Refining a nanobody against an AraC/XylS-type protein

The target is an HTH araC/xylS-type domain-containing protein from Bacteroidota.

Target sequence: MTNVIEETILPTILVSDIDNAKREGIYRMSDVQLMQKVYDYILDNLDKPLPTLKELSRIFGTNEYKLKYGFKYLFKTSIYQFYNIKRLKKAHLLIQQTTIQLKEIALMFGFTTYPNFSKAFKKLFGYSPNDIKRKL

Starting nanobody, numbered sequentially along the chain: DVQLVESGGGLVQPGGSLRLSCAASESYLIDHIAAWYRQGPGEQRELVAVISPTDVAFYADSVKGRFTISRDNAKNMVYLLMSNLRPEDTAVYYCNRLFSGPWGQGTQVTVSS

A model of the two together, with the target as the first chain:
């Protein structure tokens, strides 16, 4: 006699979303709120060196696992990549809106050399900082 | 200028359902945690639900199991499906980024017999 095995799909769909969040250190709304505070802190401090995960964990009263995996789970990107993308976007705006020299803009956002800034900028935008039409 | 337009509120009987919509200026909610808040008569604005850019959602205990937040990033829209509504859900509902202003006009939800 053949046995029919019933497979329940619904718990798998719901469990995968909840289990993924828990695996990444996100259990409750207060975890989401905490990661948003980290997000906002980074945006308010783009002109400063990014603290290490250890330093951020002390500042925010959390652990490095949640900062590394929970942040990425909620925002699709790591804290470091988020910081780097946002400082390059802010540099892009400053280039468009001012006549400040490109080397100075790179230094303002913590790039130690212009070639490193230009390489990171080109990787993100697909063109170099020199290609931007600048306002007078 | 940021524009937030909440809609979909109305008068509904207890046990009823409503679907709220939040239309935001292009890109305002993209890459941000979106939230629904509510403010009842004489009360402080309280957080009701949040949803991450990756569709991870969490709820206040008072609405868990009855409300569902969702987002459509292509349309820059956020929704709140409210089911099994109770009189204590009566409030003006607002959407925004989590921990952010400015605020829209909100949409009134009134649950009464």
């Amino acid at each position: 006699m053949t046995n029919v095995i019933e497979e329940t799909i619904l718990p798998t769909i719901l469990v995968s979303d909840i289990d993924n969040a828990k695996r990444e250190g996100i259990y409750r709304m207060s975890d989401v709120q905490l990661m948003q505070k980290v997000y906002d802190y980074i945006l308010d401090n783009l002109d400063k060196p990014l603290p290490t995960l250890k330093e951020l964990s002390r500042i925010f009263g959390t652990n490095e696992y949640k900062l590394k995996y929970g942040f990425k789970y909620l925002f699709k990107t790591s804290i470091y990549q988020f910081y780097n993308i946002k400082r390059l976007k802010k540099a892009h705006l400053l280039i468009q809106q001012t006549t400040i020299q490109l080397k100075e803009i790179a230094l303002m956002f913590g790039f130690t050399t212009y070639p490193n800034f230009s390489k990171a900028f080109k990787k993100l935008f697909g063109y170099s900082p020199n290609d931007i039409k600048r306002k007078l | 200028d940021v524009q937030l337009v909440e809609s979909g509120g109305g008068l509904v009987q207890p046990g009823g359902s409503l679907r709220l919509s939040c239309a935001a200026s292009e890109s305002y909610l993209i890459d941000h945690i979106a939230a629904w808040y509510r403010q009842g008569p004489g009360e402080q604005r309280e957080l009701v639900a949040v949803i991450s850019p990756t569709d991870v959602a969490f709820y206040a205990d008072s609405v868990k199991g009855r409300f569902t937040i969702s987002r459509d990033n292509a349309k820059n829209m956020v929704y709140l499906l409210m089911s099994n509504l109770r009189p204590e859900d009566t409030a003006v509902y607002y959407c925004n980024r989590l921990f952010s202003g400015p605020w829209g006009q909100g949409t009134q939800v009134t649950v009464s017999s």

Every structure and outcome here is a model's prediction, and none comes from a laboratory measurement.

We begin with V50->W/F58->L, which we would expect to bind more weakly than the parent sequence. In the parent, both CDR2 residues lie against the target's M29 and V32, and F58 also covers its loop at I26, Y27 and R28. The variant cannot be placed reliably. Tryptophan may be too bulky for valine's space, but we cannot separate the two changes.

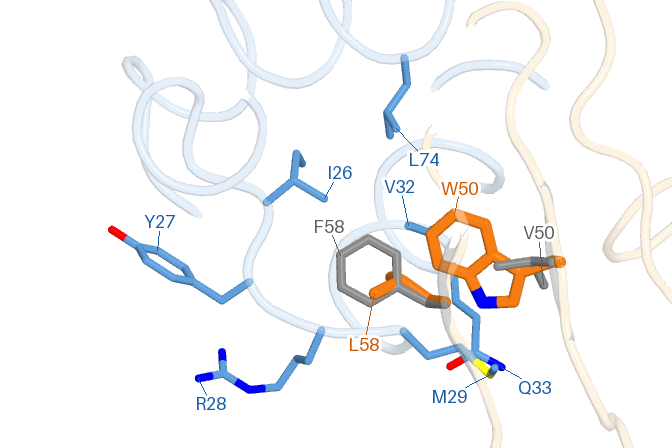
V50->W/F58->L laid onto the parent's pose near target I26 to M29 and V32, with old side chains gray, new ones orange and target residues blue. The close-ups each come from a single predicted structure, whose polar contacts are dashed; the description keeps to bonds found in a majority of the models.

The next step is V56->A/F99->W, and predicted affinity is severely compromised. The binder's V56 normally rests on target Y73 and L74, while F99, in CDR3, lies along a helix at Q33, Q36 and K37. No dependable complex emerges. Alanine may leave a gap, tryptophan may crowd the helix, or both.

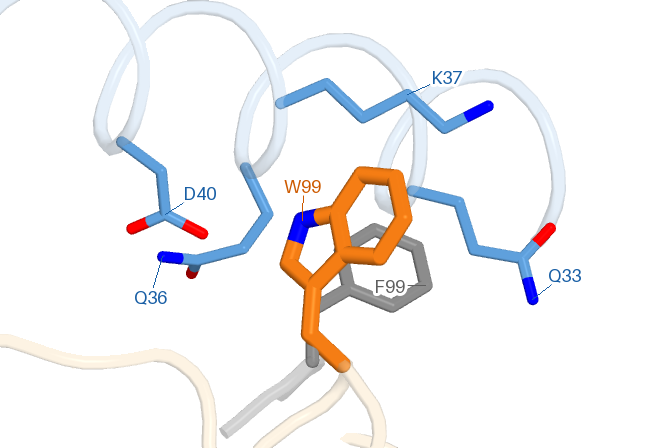
F99->W with target Q33, Q36, K37 and D40.

The I33->L/F58->V variant is modelled as a weaker binder than the parent sequence. The binder's I33, in CDR1, touches target V32, Q36 and F75. Leucine moves its branch point, while valine at 58 has much less reach toward the target loop. Either could matter, and the binding position is too uncertain to tell us which.

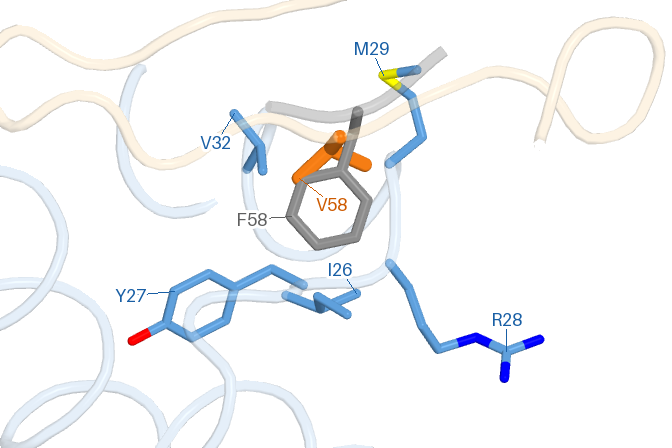
F58->V with target I26 to M29 and V32.

Relative to the parent sequence, L98->Q makes a poorer binder in the prediction. This CDR3 leucine sits against target V32, Q33 and Q36, and with glutamine the model finds no convincing arrangement. Despite the two target glutamines, the site seems to favor a nonpolar side chain, perhaps to cover V32.

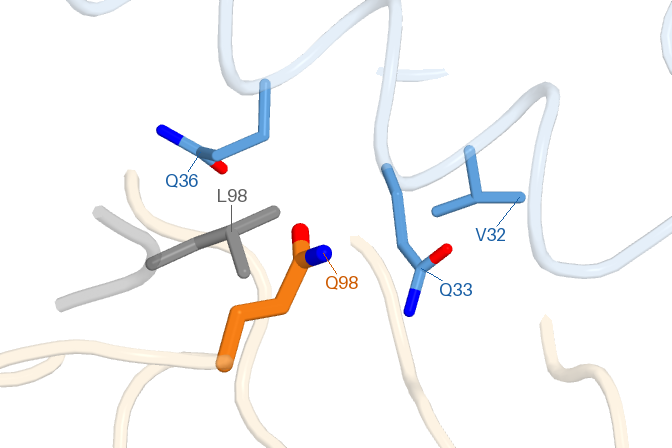
L98->Q with target V32, Q33 and Q36.

Now take V56->F, where we would expect looser binding. Phenylalanine might seem a natural partner for target Y73 and L74, but valine's contacts with them give way to an uncertain placement. The ring may simply be too large.

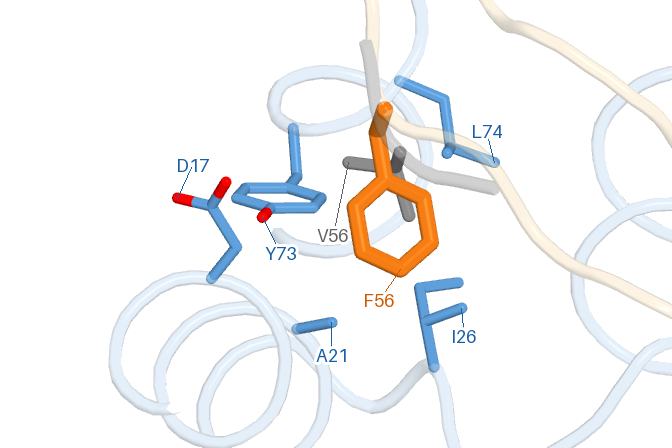
V56->F with target D17, A21, I26, Y73 and L74.

With T54->I, computed affinity falls sharply. The binder's T54, in CDR2, hydrogen bonds to the backbone of target Y73 and L74 and leans on K76. Isoleucine is also branched but has no hydroxyl, and the variant has no trustworthy pose. The likely lesson is that this stretch of backbone needs a hydrogen-bonding partner.

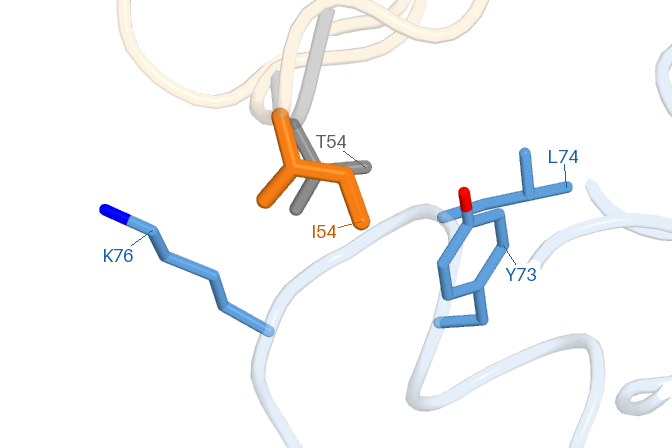
T54->I laid onto the parent's pose beside target Y73, L74 and K76.

The F58->M variant is predicted to be a stronger binder than the parent. Methionine keeps the contacts with target I26 through M29, though V32 drops out in this model. Elsewhere, the binder's S52 gains a hydrogen bond to the backbone of target L74, and its framework residue L47 loses touch with Q33. A flexible side chain may let CDR2 settle a little differently. This becomes our parent sequence.

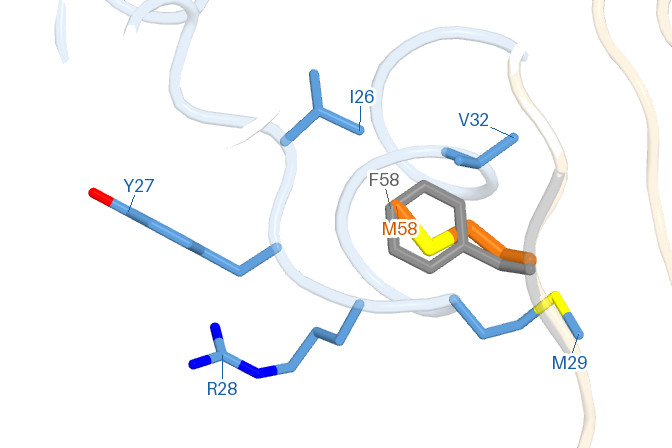
F58->M with target I26 to M29 and V32.

Against that parent, S52->A/F99->Q gives a better predicted binder. Alanine gives up serine's hydrogen bond but stays against target L74, and the binder's T54 gains a backbone-to-backbone hydrogen bond with that same residue. Glutamine at 99 keeps target Q33 and Q36 while releasing K37, and the binder's I33 loses Q36. The extra backbone bond may help, as may a polar residue facing a polar surface, but neither change is tested alone. We carry both forward.

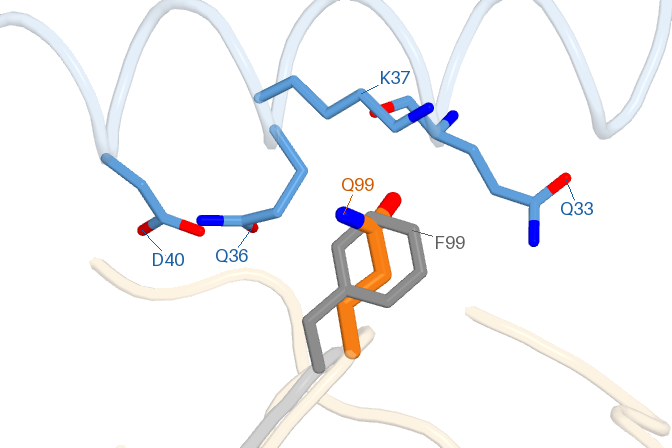
F99->Q with target Q33, Q36, K37 and D40.

Next comes I33->V/T54->S, which should bind less tightly, according to the model. Valine keeps target V32 and F75 and adds Q36, including a hydrogen bond through the binder's backbone. Serine preserves threonine's hydrogen bonds but no longer nestles against target Y73. Threonine's methyl group may therefore matter, although the shorter residue at 33 could also be responsible. An added hydrogen bond does not guarantee a better design.

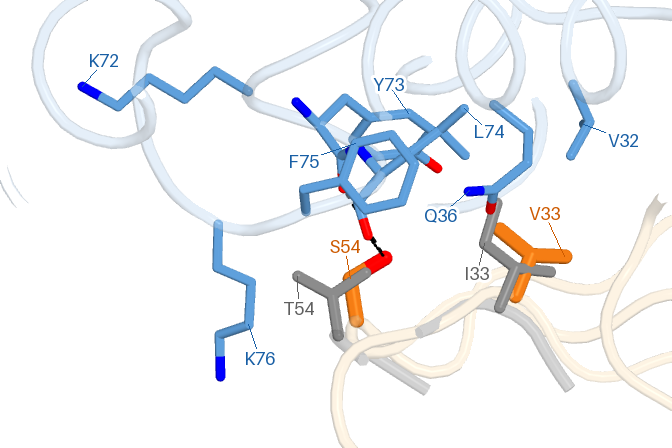
I33->V/T54->S with target V32, Q36 and K72 to K76.

For M58->F/Q99->N, predicted affinity is essentially unaltered. In the current parent, M58 reaches target V32 as well as I26 through M29. Phenylalanine covers all of these and adds R23. The shorter asparagine keeps target Q36 but loses Q33, and the binder's V56 slips off L74. Gains and losses may cancel, and the parent stays.

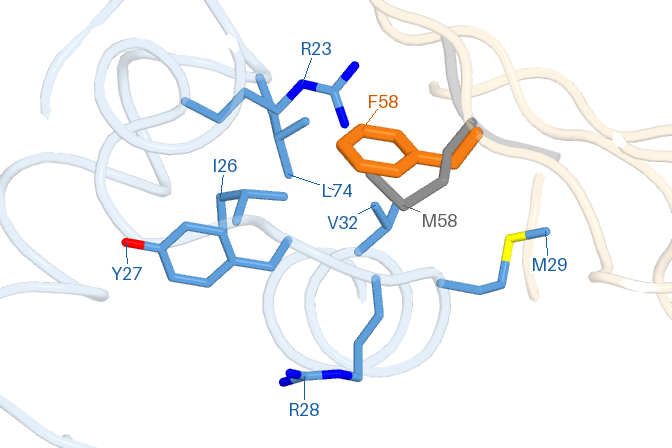
M58->F with target R23, I26 to M29, V32 and L74.

The M58->L variant is modelled as binding about as well as the parent, so we keep methionine. Leucine holds target I26, R28 and V32 while losing Y27 and M29. Position 58 apparently accepts several sizeable hydrophobic residues. That casts suspicion on V50->W in our first step, although the surrounding sequence differs.

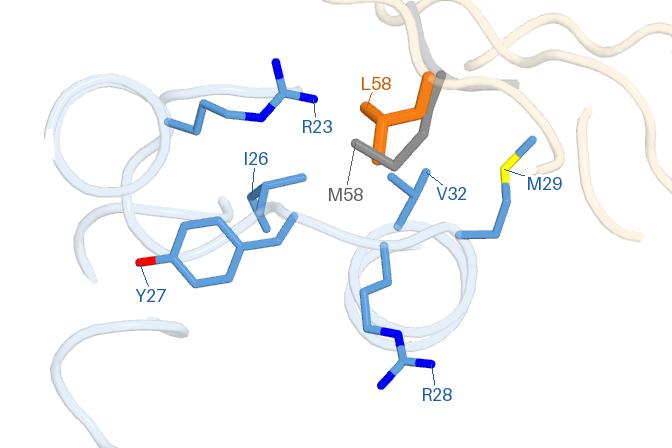
M58->L with target R23, I26 to M29 and V32.

Compared with the parent, P53->Q makes a far poorer binder in the model. The binder's proline rests on target F75, and without it the complex cannot be predicted with confidence. Proline offers a compact nonpolar surface and restricts the backbone, so it may also hold the neighboring T54 in place. Glutamine would do neither job well.

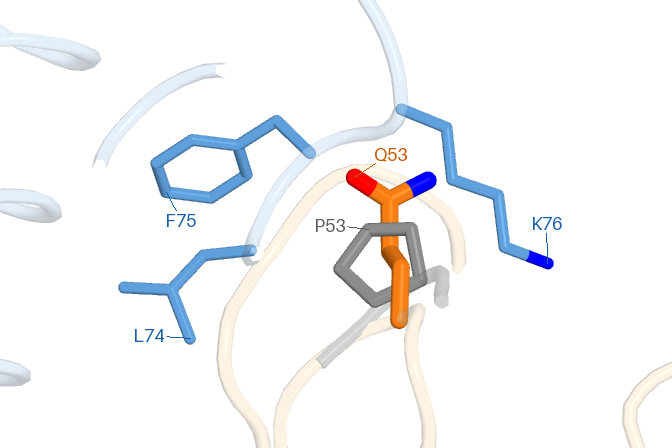
P53->Q with target L74, F75 and K76.

We turn to A57->T/Q99->H, and here we would expect tighter binding. The binder's position 57 makes no consistent target contact with either residue. Histidine at 99 keeps target Q33 and Q36, adds a hydrogen bond to Q33 and recovers K37. It combines a flat ring, like the original phenylalanine, with polar atoms suited to this helix. The contacts point to histidine, but an indirect effect of threonine remains possible. Both enter the parent sequence.

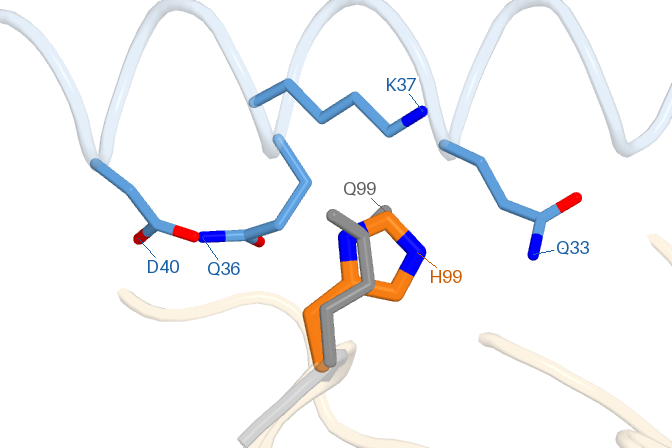
Q99->H with target Q33, Q36, K37 and D40.

With A52->I/T54->W, predicted affinity is heavily compromised. The parent's A52 sits against target L74, and its T54 bonds to the backbone of Y73 and L74 while touching K76. The variant yields no credible placement. Both changes add bulk where the chains approach closely, and the hydroxyl is gone again, so crowding and lost hydrogen bonds are both plausible causes.

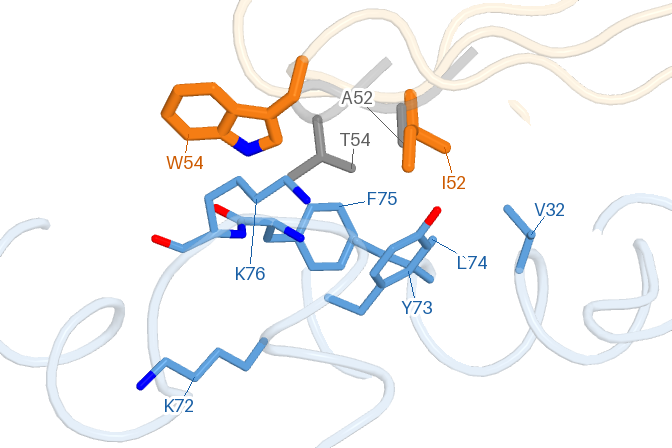
A52->I/T54->W with target V32 and K72 to K76.

The Y59->V variant is predicted to bind much like the parent. Tyrosine and valine at this CDR2 position both only graze target M29, which probably explains the indifference. We keep tyrosine.

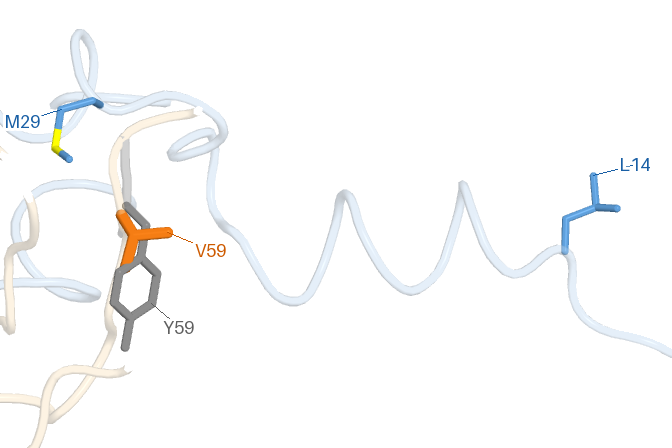
Y59->V with target L14 and M29.

The best design overall carries S52->A/A57->T/F58->M/F99->H. It is predicted to bind far better than the starting nanobody, and its interface is modelled with confidence.

Final sequence: DVQLVESGGGLVQPGGSLRLSCAASESYLIDHIAAWYRQGPGEQRELVAVIAPTDVTMYADSVKGRFTISRDNAKNMVYLLMSNLRPEDTAVYYCNRLHSGPWGQGTQVTVSS

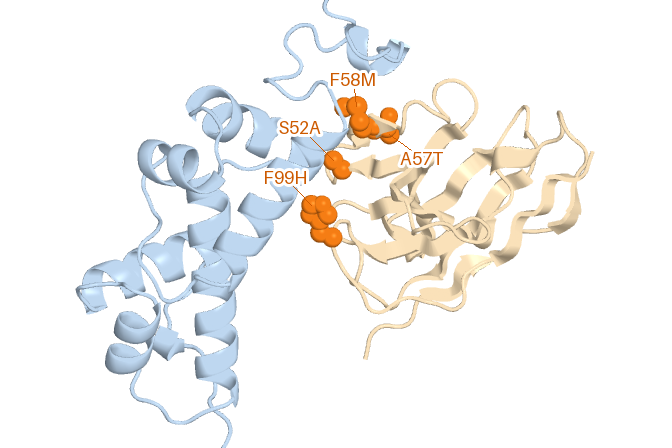
The final complex, with the target pale blue, the binder pale orange and side chains that differ from the start as orange spheres.

So what does this target want? Around its Y73 to K76, the predictions favor a compact CDR2: alanine at 52, proline at 53, valine at 56, and threonine at 54, whose hydroxyl meets the target backbone. Over the target's I26 to V32, they favor a sizeable hydrophobic residue at binder position 58, where methionine is retained and phenylalanine and leucine look workable in the later designs.

The nonpolar patch formed by target M29, V32 and F75 is best covered, among the variants tried, by the binder's original I33, L47, V50 and L98. Toward target Q33, Q36 and K37, the predictions favor a polar residue at 99, with histidine in the best design. The binder's D31 and H32 hydrogen bond to target Y39 but are never varied, while its positions 57 and 59 contribute little direct contact.

The predictions argue against removing the hydroxyl at binder position 54, putting glutamine at 53 or 98, or placing phenylalanine at 56. Extra bulk at 50 or 52 and tryptophan at 99 also look risky, though we see those only in paired changes.